The target is ferrous iron transport protein A from Archaea, a small protein associated with iron uptake.

Target sequence: MIKNIIPLLNLREGKEGKIVELRGGFGFQRKIRVMGLREGKKIRIVSIQPAGGPITIEAEGNMVTIGRGMAQRIFVEVE

Starting design, a 66-residue minibinder: MSEEERRKRKLILFVPSEPSEEEWEGFVRAAREVARKFGGRVRVIHGRSIDGESERLVVEIEDANQ

The site on the target spans strands, helices and loops. Its strand residues include V46, S47, Q49, P54, T56 and the stretch from M63 to I66. The helices supply R30, K31, V34, M35 and M70, and the loops add E13, P50 and G67.

All structures and binding effects here are computed, not measured in a laboratory. Each mutant is built on the running best, initially the starting design, and compared with it. Edits always refer to binder residues.

Against the running best, the S54Y mutant wins on predicted affinity. The starting design has no reliable placement on the target, so there are no old contacts to compare. With tyrosine at this position in its third strand, the binder takes up a defined pose, and the ring lies against target K31 and M70. An aromatic ring can cover methionine and the hydrocarbon stem of lysine, which plausibly explains the gain. S54Y is carried forward.

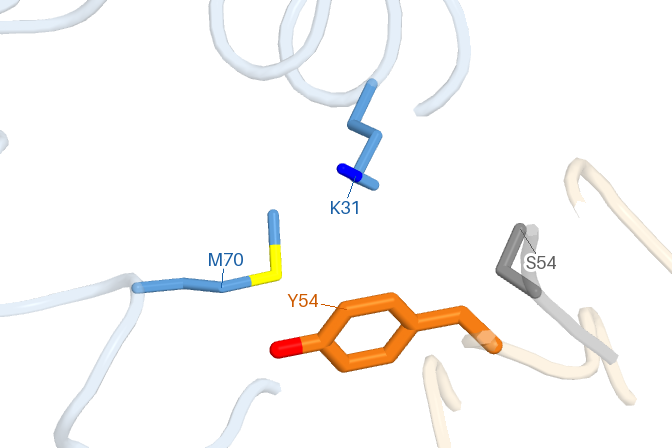
S54Y beside target K31 and M70, with the old side chain in gray, the new one in orange and target residues in blue. The close-ups each come from a single predicted structure, whose polar contacts are dashed; the text counts only contacts that most of the models share.

In mutant L13I+A30S+R56H, predicted binding is greatly diminished. In the running best, L13 on the first strand rests on target T65, A30 on the second helix meets target Q49, and R56 on the third strand grazes target V34. The mutant cannot be placed reliably. Altered branching at 13 or added polarity at 30 might disturb the fit, but no single edit can be blamed, and all are dropped.

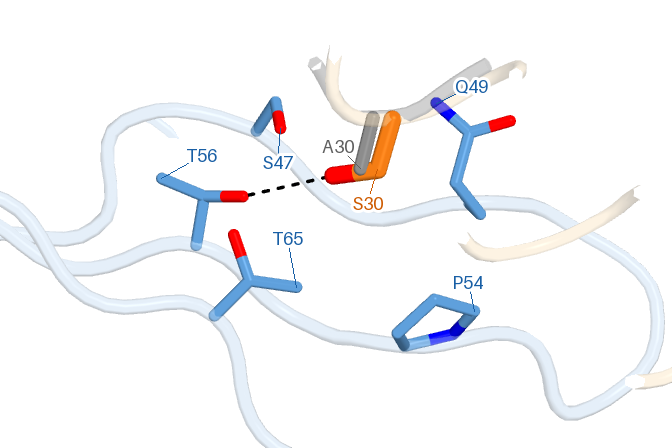
A30S with target S47, Q49, P54, T56 and T65.

For L13R+V34I+D51E, the predicted effect on binding is unfavorable. Beforehand, L13 contacts target T65, binder V34 on the second helix sits against target T56 and M63, and loop residue D51 forms a salt bridge with target K31. Afterward, no dependable pose emerges. Arginine brings charge to a packing position, a plausible cost, although the other edits also add bulk at the interface. The running best stands.

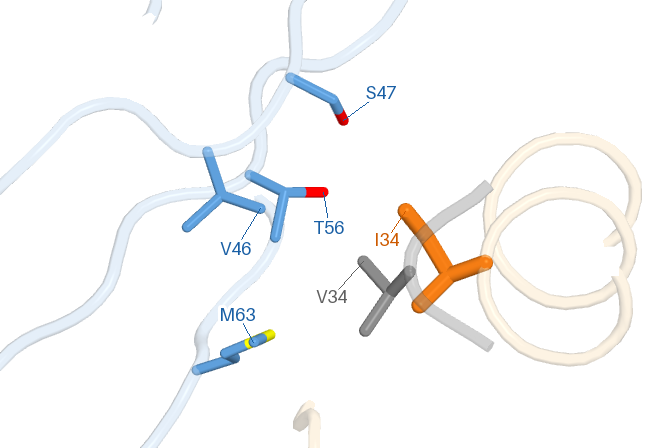
Binder edit V34I with target V46, S47, T56 and M63.

Computationally, the binder carrying F14L binds more favorably than the running best. F14, on the first strand, touches target M35 and makes a backbone hydrogen bond with target T65. Leucine keeps both and also reaches target I66 and M70, while binder I12 and R56 settle onto target M35. The smaller, more flexible side chain seems to fit this hydrophobic patch better than a flat ring. F14L is kept.

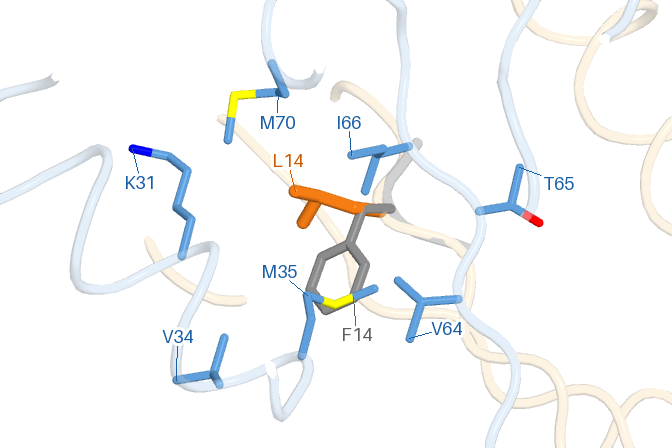
F14L among target K31, V34, M35, V64, T65, I66 and M70.

Against the running best, L11T+F27L+E33Q loses heavily on predicted affinity. L11 on the first strand normally covers target M63 and V64. On the second helix, F27 lies over target P54, T65 and I66, while E33 touches target S47 and hydrogen bonds to target Q49. Glutamine should ease the repulsion between E33 and nearby target E13, but shrinking the hydrophobic side chains may outweigh that. No trustworthy pose is available to check this, and the edits are discarded.

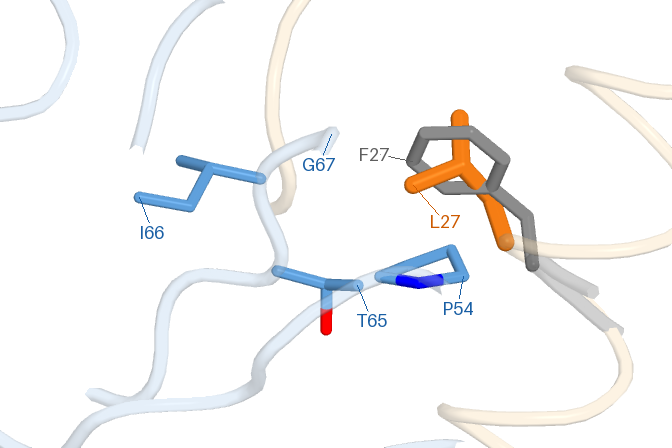
F27L with target P54, T65, I66 and G67.

In mutant S2T+K10R+F27Y, predicted binding is enhanced. Y27 stays against target P54 and T65, gives up target I66, and gains a hydrogen bond to the backbone of target G67. Position 2 has no lasting target contact. Position 10 trades a backbone hydrogen bond with target M63 for a light touch, and binder R9 leaves that methionine. The tyrosine hydroxyl offers a plausible explanation, though it is not tested alone. All three edits are carried forward.

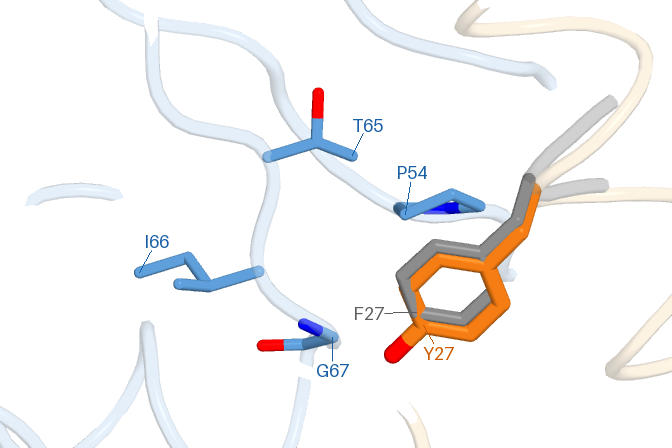
F27Y with target P54, T65, I66 and G67.

When Y54S is evaluated for its effect on binding, the computed call is unfavorable. Serine can hydrogen bond to target K31, but the ring's packing against target K31 and M70 disappears, and binder L14 slips off target I66. This reversal suggests that covering the surface is worth more here than a small polar contact. Y54 stays.

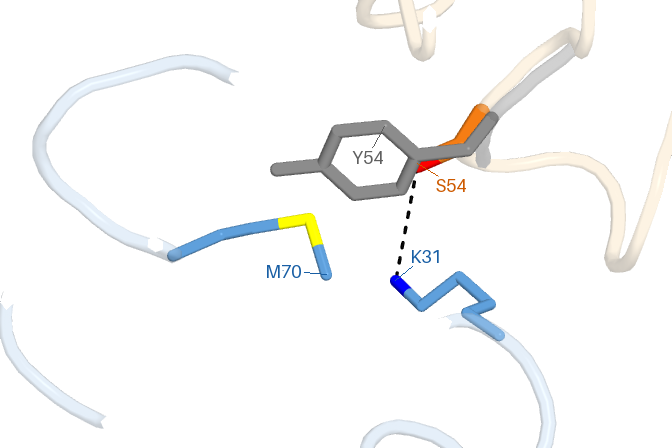
Y54S beside target K31 and M70.

Computationally, the binder carrying K8R+E33D+I50L binds comparably to the running best. Position 8 makes no sustained contact with either side chain. E33 only brushes target S47 and Q49 in the running best, whereas D33 hydrogen bonds to that glutamine. Loop position 50 rests on target K31 both before and after. Binder R9 and D51 gain packing against target M63 and K31, respectively, yet these conservative edits bring no net benefit and are not kept.

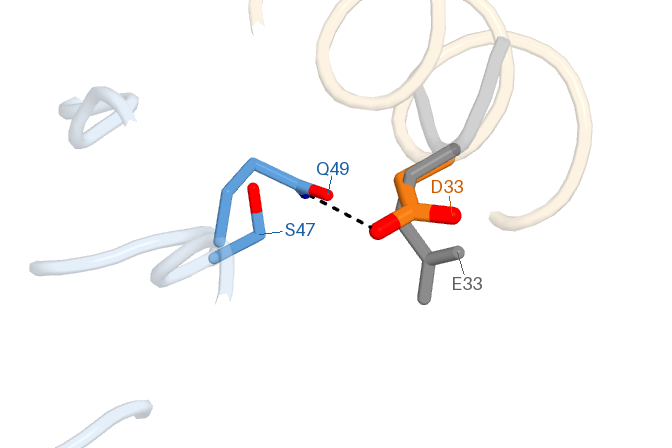
E33D beside target S47 and Q49.

Against the running best, G39N+V42I+D63L wins on predicted affinity. These binder positions lie in a loop, the second strand and the third strand, and none engages the target consistently before or after. The contacts do not explain the gain, and an effect on the binder's own fold is only a guess. All three edits join the running best.

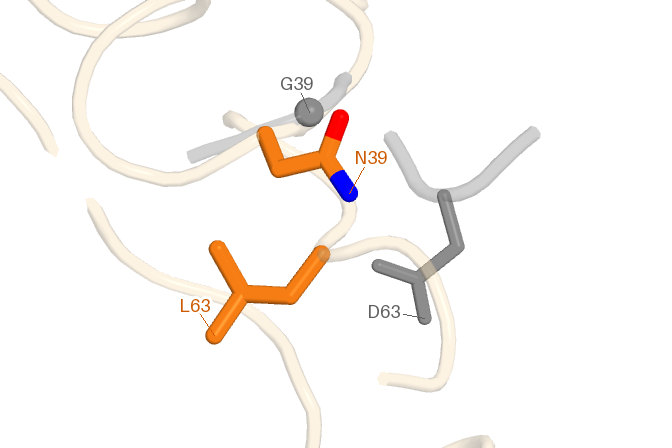
G39N and D63L, with no target residue near enough to be drawn.

In mutant L13Q+V34E+Y54A, predicted binding is sharply diminished. The original side chains all provide packing: L13 against target T65, binder V34 against target T56 and M63, and Y54 against target K31 and M70. The edits make the first polar, the second charged and the third very short, and the complex loses its defined pose. Several nonpolar contacts probably weaken at once. The mutant is set aside.

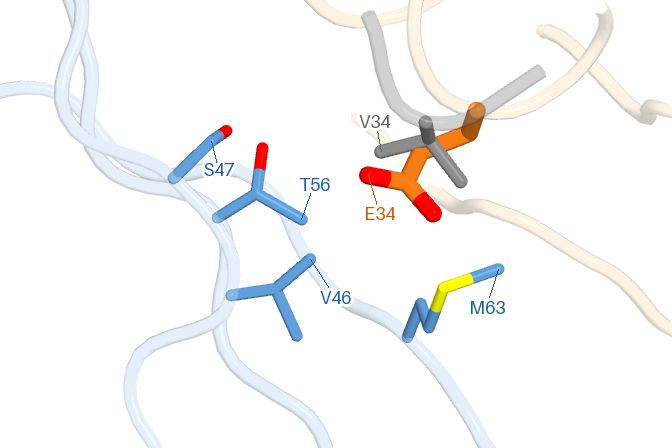
Binder edit V34E with target V46, S47, T56 and M63.

For I12V+V44K+V58T, the predicted effect on binding is favorable. Like isoleucine, V12 touches target M35 and forms backbone hydrogen bonds with target M63 and T65. These bonds pair the binder's first strand with the target's strand, a geometry that suits both beta-branched residues. Positions 44 and 58, on the second and third strands, have no persistent target contact. The unchanged contacts leave the improvement unexplained, and the edits are retained together.

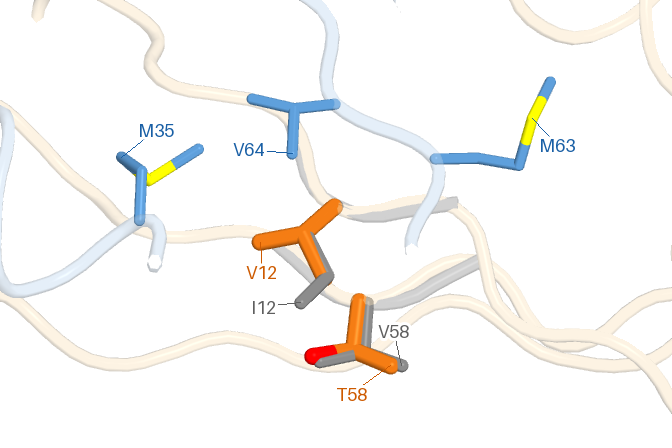
I12V and V58T, shown with target M35, M63 and V64.

Computationally, the binder carrying L14S binds far less favorably than the running best. Serine retains the backbone hydrogen bond with target T65 and contact with target M35, but no longer reaches target I66 or M70. New salt bridges, from binder R9 to target E58 and binder E53 to target K31, do not compensate. Because this edit comes alone, it is good evidence that filling the hydrophobic patch matters beyond strand pairing. L14 stays.

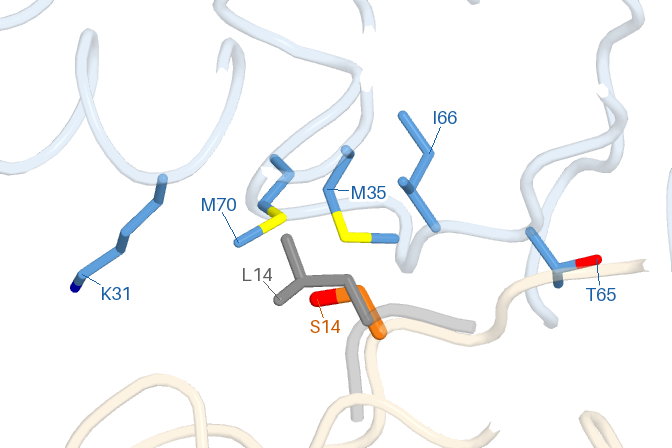
L14S among target K31, M35, T65, I66 and M70.

Against the running best, L11A+L14K+A30R loses by a wide margin on predicted affinity. Alanine removes most of the side chain that covers target M63 and V64. Lysine puts a charge where leucine meets target M35, I66 and M70, and arginine needs far more room than A30 occupies beside target Q49. Any of these could explain why no convincing pose remains. None is kept.

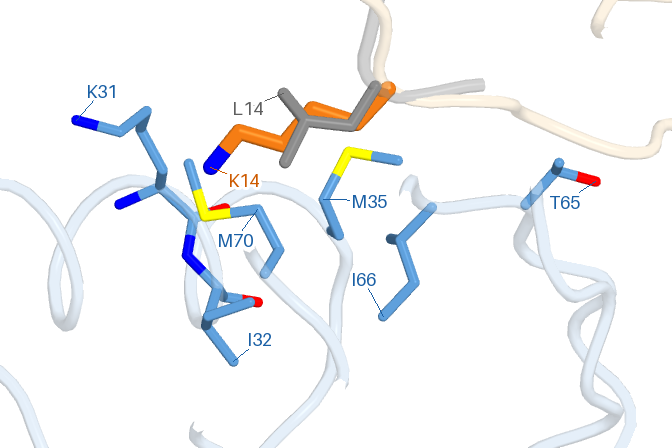
L14K laid onto the earlier design's pose, with target K31, I32, M35, T65, I66 and M70.

In mutant K37I, predicted binding is essentially preserved. K37, on the second helix, forms a salt bridge with target E13 and a hydrogen bond to the backbone of target V46. Isoleucine loses both and merely skims that valine. Polar contacts compete with water, so these may be worth little overall. With no clear gain, the running best keeps K37.

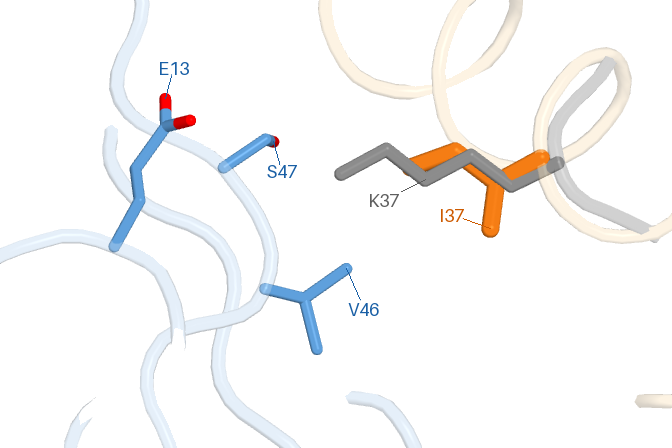
K37I with target E13, V46 and S47.

When L11Y+L13F+D51E is evaluated for binding, the computed call is strongly unfavorable. In the running best, the leucines lie along target M63, V64 and T65, and D51 pairs with target K31. The mutant has no well-defined placement. Aromatic rings may crowd the paired strands, although the longer acid at 51 could also contribute. The edits are dropped.

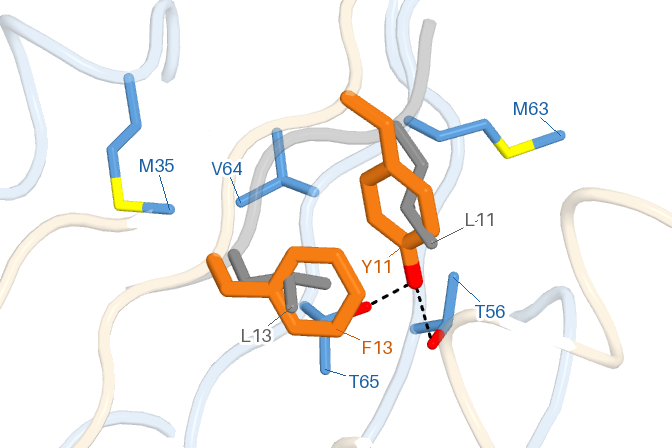
L11Y and L13F with target M35, T56, M63, V64 and T65.

Computationally, the binder carrying I42L+D51E+R56K binds less favorably than the running best. Position 42 remains out of steady contact. The salt bridge from position 51 moves from target K31 to target R30, while binder E53 takes over the lysine. Position 56 leaves target M35 to rest on target V34 and hydrogen bond to its backbone, and binder L14 loses target I66. Poorer hydrophobic packing may outweigh the new polar contacts. The running best is unchanged.

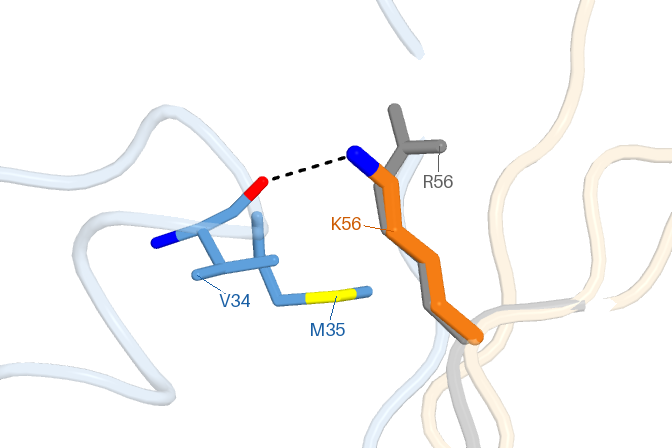
R56K beside target V34 and M35.

Against the running best, L13F+G26S+D51Y loses substantially on predicted affinity. F13 still meets target T65, and position 26 on the second helix still only grazes target Q49 and P54. Y51 gives up the salt bridge with target K31 for a faint contact with target V34. Binder L14 also loses target I66, and binder R29 its hydrogen bond to target Q49. Together these losses seem to exceed the value of a new salt bridge from binder R9 to target E58 and a backbone hydrogen bond from binder R10 to target M63. The edits are not kept.

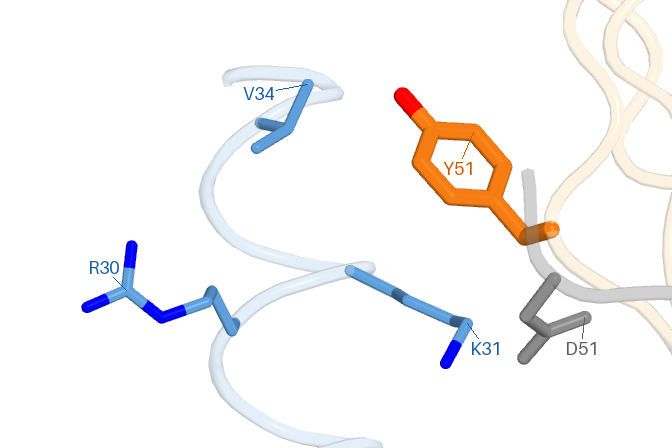
D51Y with target R30, K31 and V34.

The best design overall carries S54Y, F14L, S2T+K10R+F27Y, G39N+V42I+D63L and I12V+V44K+V58T. It is predicted to bind far better than the starting design, and its interface is modelled with confidence.

Final design: MTEEERRKRRLVLLVPSEPSEEEWEGYVRAAREVARKFNGRIRKIHGRSIDGEYERLTVEIELANQ

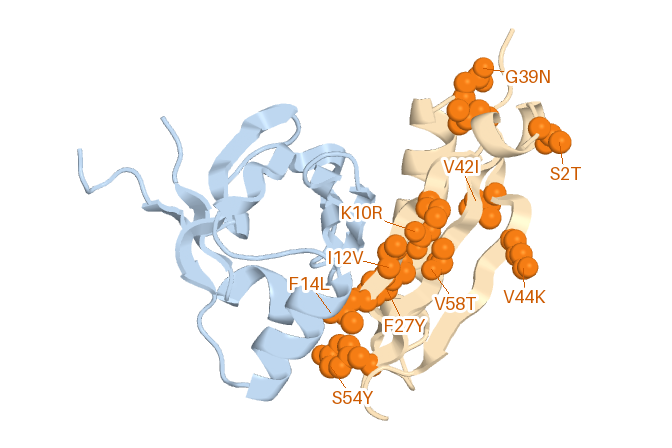
The final complex, with the target in pale blue, the binder in pale orange and side chains that differ from the start as orange spheres.

For this target, the predictions favor a binder strand that pairs with target M63 and T65 through the backbone of positions 12 and 14. The clearest side-chain preferences come from single edits. At 14, leucine does better than phenylalanine and far better than serine against target M35, I66 and M70. At 54, tyrosine does better than serine over target K31 and M70.

Other preferences rest on combined edits and are less certain. They point to leucines at 11 and 13 along the paired strand, tyrosine at 27 reaching the backbone of target G67, alanine at 30 beside target Q49, valine at 34 against target T56 and M63, and aspartate at 51 opposite target K31. Position 37 tolerates the loss of its charge.

The predictions disfavor mutants that put polar, charged or aromatic side chains in place of the leucines at 11, 13 and 14, or that remove the ring at 54. They also argue against giving up hydrophobic packing for extra salt bridges or hydrogen bonds elsewhere, especially around position 14.